Client: The target is a putative GNAT family acetyltransferase from Bacillales.

Target sequence: MANDYFIYHSIPDMDVIGGIVDLHQSIFGISHDLIHKMANKPQLFVIIAMDGKNIIGYKIGYAIDQNKFYSWLGGVDAKYRKHGIATKLMDMQHQYLREEGYKVVRTKTMNKWRGMLLLNIKNGFDVIDTYRDEKGIHKIILEKSLIT

Starting minibinder: MNPKLRKEFDELLKYIKKEGASKRRAGYYFDYLKAMFLKKNGASEELLKQFEELYEELKEFLKQ

Predicted starting complex, target first:
């Protein structure tokens, strides 16, 4: 199984966006205004993994400020999990962030997504806070220092 | 109607038909056109109203 990876420094074209939104919704359910939100995020950075013409993974984030980056969205097609795609996407994102001079990458998840939580921790993220949102769900905030 | 917007929307409809895009994909493509056009040209009340009208045209197009 040969996978290709592509990087975008702004919102990708219509076909790529369609594939990302389809995959995202297949994993997390319907997400309103996703395309509008992507179009308006500062310093948007997008990585996709493809198998042929099919988008099988993505990792998307944007700048919080000149020193901090927010890793906003990410997912891998259920059929392609346990092949190291999520780790590769993360490594590519973090290499870019170091090259651009970011010092910290932040992300947010919850216990429901244990695989993502474990992946973050294994890759050097620290839990720095938790809070309950208005639905009573515990959110977990993690950060990783990019300075070594 | 803004002539560039009319042209881009008509091209989008041709693309949707050519590709056999689902209603779901057609909706994404419309949202993409709207987001990119408004980012480039600003979100005036006039343009927002034009996008409402175009969305109705899209819905009618997809019934066919």
């Amino acid at each position: 199984m040969a996978n290709d990876y592509f990087i975008y420094h702004s919102i990708p074209d219509m076909d790529v966006i369609g594939g990302i939104v389809d995959l995202h919704q297949s994993i997390f359910g319907i997400s309103h205004d996703l395309i509008h939100k992507m179009a308006n995020k500062p310093q948007l950075f997008v990585i996709i993994a493809m198998d042929g013409k099919n988008i099988i993974g993505y990792k998307i984030g944007y700048a919080i400020d000149q020193n901090k980056f927010y890793s906003w969205l990410g997912g891998v097609d259920a059929k392609y999990r346990k092949h190291g795609i999520a780790t590769k996407l993360m490594d590519m994102q973090h290499q870019y962030l170091r090259e651009e001079g970011y010092k910290v990458v932040r992300t947010k998840t919850m216990n429901k997504w244990r695989g993502m939580l474990l992946l973050n921790i294994k890759n050097g993220f620290d839990v720095i806070d938790t809070y309950r949102d208005e639905k009573g769900i515990h959110k977990i905030i993690l950060e990783k220092s990019l300075i070594t | 109607m803004n002539p560039k917007l009319r042209k881009e929307f008509d091209e989008l409809l041709k693309y949707i038909k050519k590709e056999g895009a689902s209603k779901r994909r057609a909706g994404y493509y419309f949202d993409y056109l709207k987001a990119m056009f408004l980012k480039k040209n600003g979100a005036s009340e006039e343009l927002l109203k034009q996008f409402e009208e175009l969305y109705e045209e899209l819905k009618e197009f997809l019934k066919q």

Consultant: Every structure and every effect on binding discussed here is a computer prediction, not a measurement.

Client: The first trial is L12G, in the binder's first helix, where the leucine rests against the target's M14. What happens?

Consultant: Predicted binding is weaker. Glycine makes no lasting contact, and the binder's Y32 loses its hydrogen bond to the backbone of target P12. Removing the leucine probably uncovers part of the methionine and may loosen the helix.

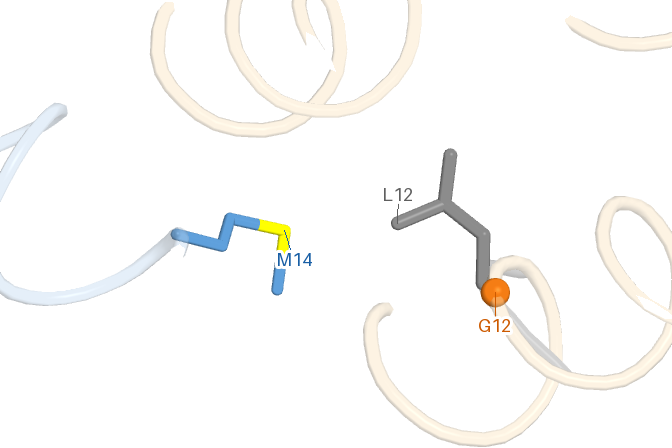
L12G beside target M14, with the old side chain in gray, the new one in orange and target residues in blue. Only one of the repeated predictions is pictured each time, with dashes for its possible hydrogen bonds; some don't hold up in repeat predictions, and the text doesn't count them.

Client: What about Y29S with D31T, in the second helix? Y29 lies against target M14, and D31 against target I35.

Consultant: Together they make predicted binding much weaker. T31 still meets I35, but S29 only grazes M14. Losing the ring's cover over the methionine is a plausible cause, though the two effects can't be separated.

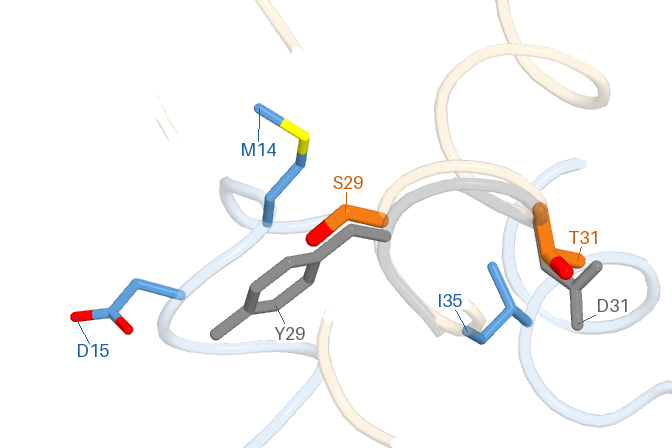
Y29S and D31T with target M14, D15 and I35.

Client: Staying on that helix, take R24K with K39T. R24 forms a salt bridge with target D22, and K39 hydrogen-bonds to the backbone of target A39.

Consultant: Predicted binding drops sharply. K24 keeps the salt bridge and the binder's A35 gains contact with target H36, but T39 just brushes target A39 and N40. Threonine may be too short to reach the backbone, or lysine may hold D22 less well than arginine.

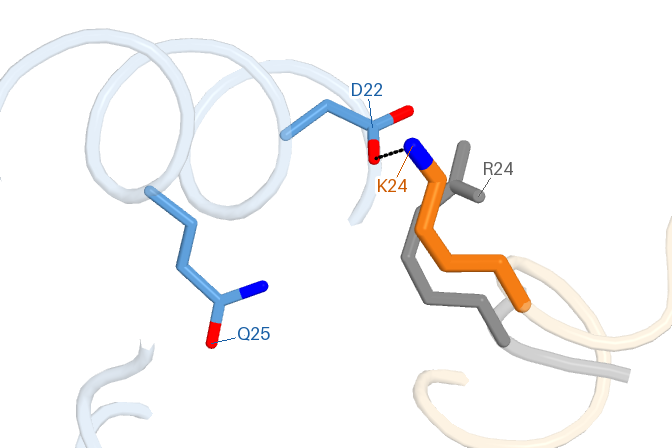
R24K with target D22 and Q25.

Client: In the first helix, Y15 touches the target's M14 and hydrogen-bonds to its D15. How does Y15W fare?

Consultant: It gives weaker predicted binding. Tryptophan lies against both residues but makes no hydrogen bond to D15, which suggests that a bigger ring doesn't make up for tyrosine's well-placed hydroxyl.

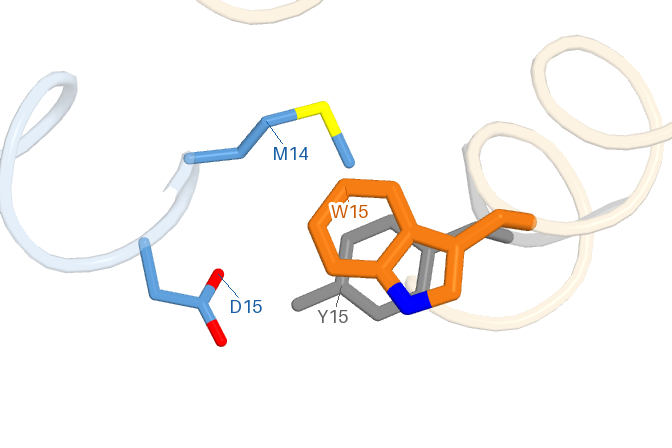
Y15W with target M14 and D15.

Client: And Y15F with R24A, changing that same tyrosine and the arginine paired with target D22?

Consultant: Predicted binding is far weaker. F15 stays on M14 without bonding to D15, and A24 has no stable contact. Both of these target aspartates lose a polar partner, and this trial can't say which loss matters more.

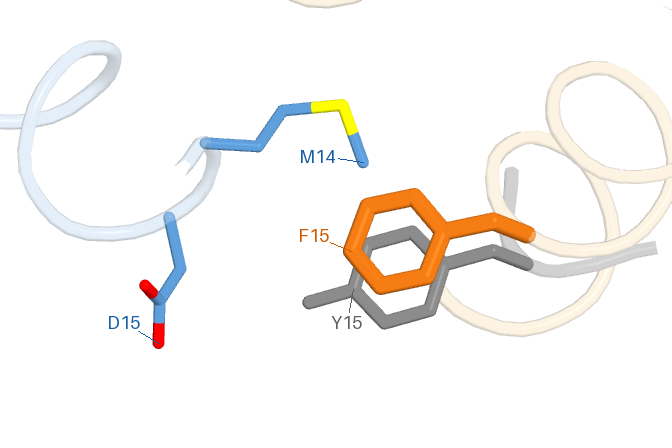
Y15F with target M14 and D15.

Client: The second helix's Y28 sits on target G18, V21 and D22, and hydrogen-bonds to D22 and Q25. What does Y28M do?

Consultant: It weakens predicted binding. Methionine covers G18, V21 and D22 but loses the hydrogen bonds, so a greasy side chain alone seems insufficient on this partly polar patch.

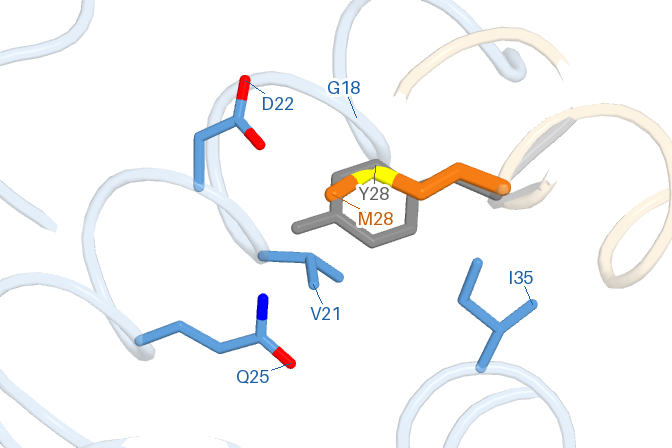
Y28M with target G18, V21, D22, Q25 and I35.

Client: Suppose Y28R comes with R25T. Y28 has the contacts just described, while neighboring R25 lies on target G18 and D22 and forms a salt bridge with the latter.

Consultant: The result is much weaker predicted binding. The binder's placement is too uncertain for new contacts to be read. Changing both of the large side chains over G18 and D22 may undo the central fit, but neither can be blamed individually.

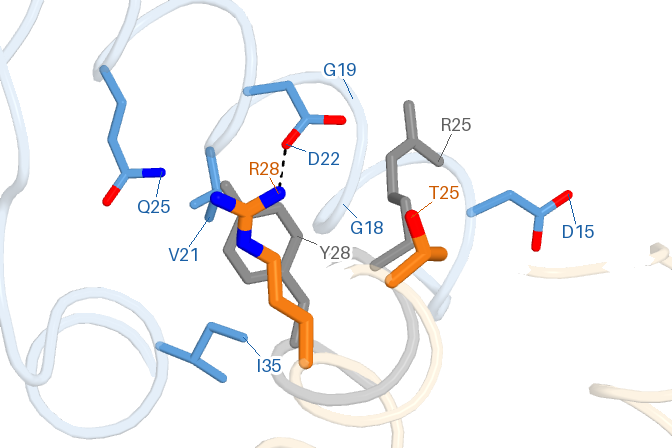
Y28R and R25T with target D15, G18, G19, V21, D22, Q25 and I35.

Client: What about R25H alone, replacing the arginine over target G18 and D22?

Consultant: Predicted binding falls a long way. Histidine hydrogen-bonds to D22 but no longer covers G18 or forms the salt bridge, and the binder's Y32 loses its bond to target P12. Glycine leaves an exposed stretch on a helix, and histidine may be too small to fill it.

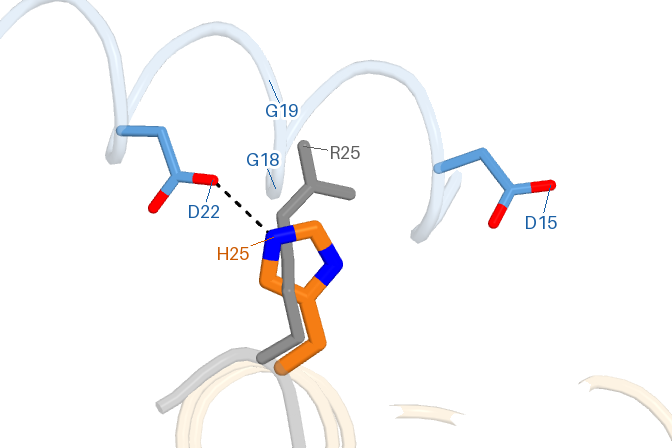
R25H with target D15, G18, G19 and D22.

Client: Next comes R25N with Y29F, changing that arginine and the tyrosine against target M14.

Consultant: This pair leaves predicted binding far weaker, with no reliable arrangement of the complex to inspect. A short side chain at position 25 is a reasonable suspect after R25H, but this trial doesn't isolate it.

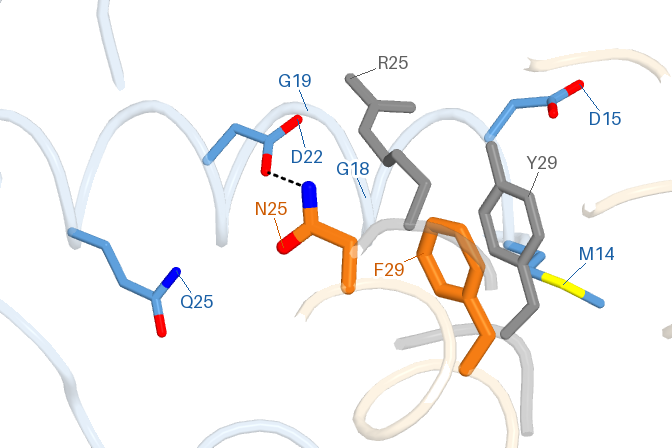
R25N and Y29F with target M14, D15, G18, G19, D22 and Q25.

Client: L58F is in the third helix, where the leucine has no consistent contact with the target. What is the outcome?

Consultant: Predicted binding is stronger, and L58F joins the parent sequence. Phenylalanine doesn't engage the target either, so the contacts don't explain the gain. Better packing within the binder is one possibility.

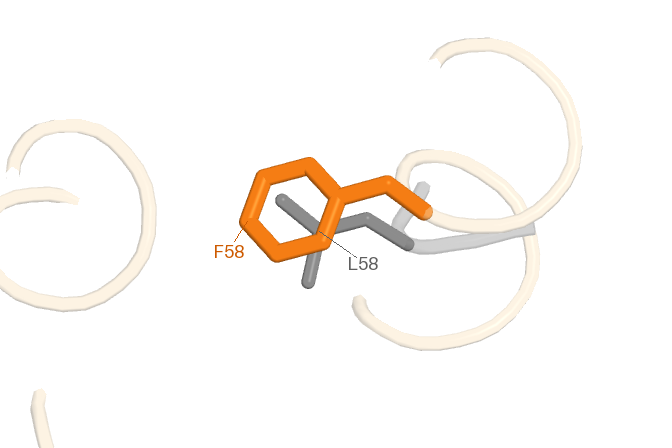
L58F, with no target residue near enough to be drawn.

Client: In this parent sequence, Y29 touches target M14 and also hydrogen-bonds to target D15. How does Y29H compare?

Consultant: It is much weaker in predicted binding. Histidine still meets M14 but doesn't bond to D15. The binder's L12 and Y15 both lose M14, and Y15 loses its bond to D15 too. The smaller, more polar ring apparently fails to support the cluster around the methionine.

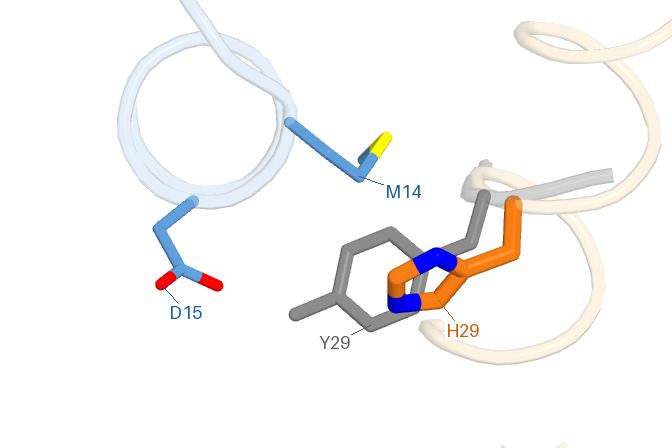
Y29H with target M14 and D15.

Client: And R25Y? The arginine still covers target G18 and D22, with its salt bridge.

Consultant: Predicted binding strengthens, so R25Y is carried forward. Tyrosine lies across target G18, G19 and D22 and hydrogen-bonds to D22. The binder's R24 gains packing against D22, and its A35 picks up target I35 as Y28 lets go of it. A broad, flat ring probably suits the surface left open by the glycines, and this position evidently needs no positive charge.

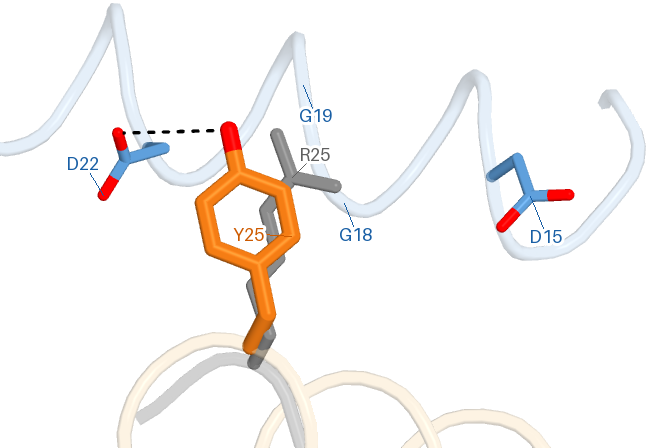
R25Y with target D15, G18, G19 and D22.

Client: Take E19K in the first helix with Q50N in the third. Neither original residue keeps in touch with the target.

Consultant: The pair gives stronger predicted binding, and both enter the parent sequence. K19 forms a salt bridge with target D15, while N50 stays clear of the target. The binder's Y15 gains packing on D15, and R24 loses its packing on D22. Reversing a negative charge near an aspartate is the likelier explanation, though neither substitution is tested alone.

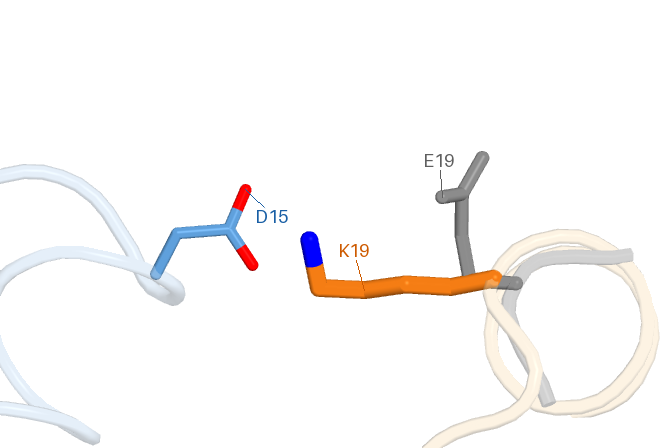
E19K with target D15.

Client: What does R24A do by itself? R24 still has its salt bridge to target D22.

Consultant: Predicted binding becomes far weaker. Alanine has no stable contact, and no other contact changes, pointing to the salt bridge as important. That loss could also explain much of the earlier result with Y15F, although the parent sequence differs.

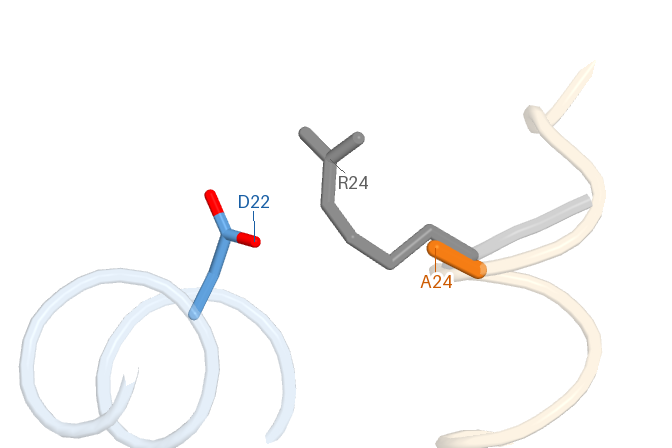
R24A with target D22.

Client: And Y29F by itself, where the tyrosine touches target M14 and bonds to D15?

Consultant: Predicted binding is about the same, so the parent sequence keeps Y29. Phenylalanine rests on M14 and D15 without the hydrogen bond, while the binder's Y15 loses its packing on D15 and Y25 its bond to D22. Set beside serine and histidine, this suggests that the six-membered ring matters more than the hydroxyl. It also adds to the suspicion of R25N in the earlier pair.

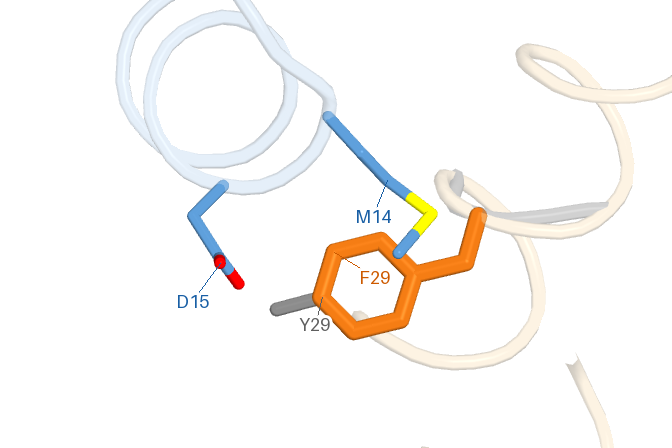
Y29F with target M14 and D15.

Client: How about R24F, putting a ring in place of the arginine paired with target D22?

Consultant: That weakens predicted binding greatly. F24 finds no lasting contact, and the binder's Y25 loses its hydrogen bond to D22, although Y29 gains packing on target D15. As with alanine, the missing charge is the likely problem, and bulk doesn't replace it.

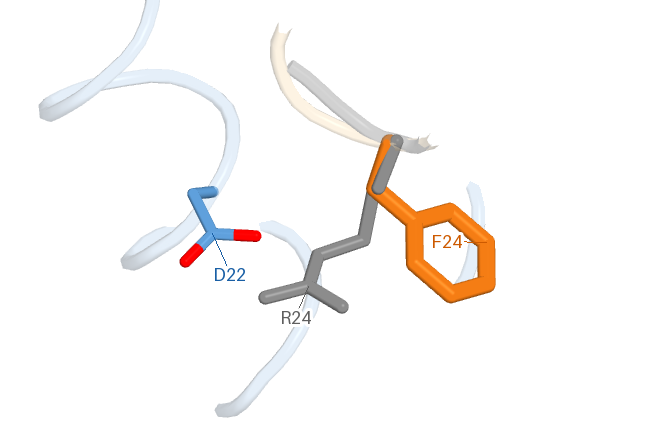
R24F with target D22.

Client: Which design is best overall?

Consultant: The one carrying E19K, R25Y, Q50N and L58F. Its predicted binding is far stronger than the starting design's, and its interface is modelled with confidence.

Final sequence: MNPKLRKEFDELLKYIKKKGASKRYAGYYFDYLKAMFLKKNGASEELLKNFEELYEEFKEFLKQ

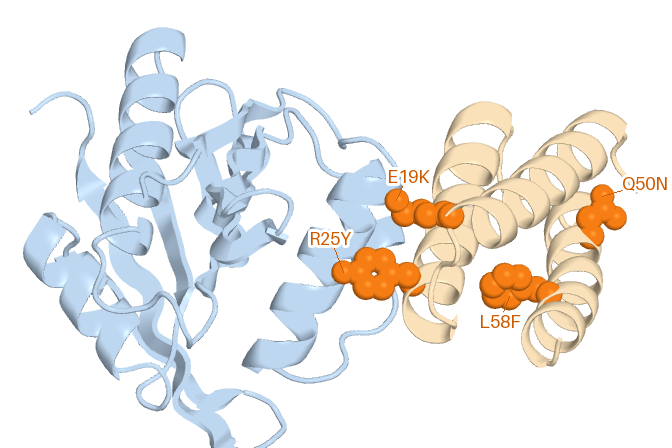
The final complex, with the target in pale blue, the binder in pale orange and side chains that differ from the start as orange spheres.

Client: So what does this target want from a binder?

Consultant: The predictions favor aromatic cover over the target helix running from M14 to Q25, with polar partners for its aspartates. Around target M14, they favor the binder's L12, Y15 and a tyrosine or phenylalanine at 29. Target D15 suits the hydroxyl of Y15 and probably a lysine at 19. Over the target's glycines and V21, they favor tyrosines at binder positions 25 and 28, whose hydroxyls can reach D22 and, from 28, Q25. Arginine at 24 supplies the salt bridge to D22.

The binder's Y32 spans target I11, D13, M14, I17 and I35 and bonds to the backbone of P12, while its A35, M36 and K39 extend the interface. None of these is tested alone, so their support comes mainly from modelled contacts. F58 is favored without touching the target.

The predictions argue against glycine at 12, tryptophan at 15, methionine at 28, uncharged residues at 24, and small or short polar side chains at 25 and 29.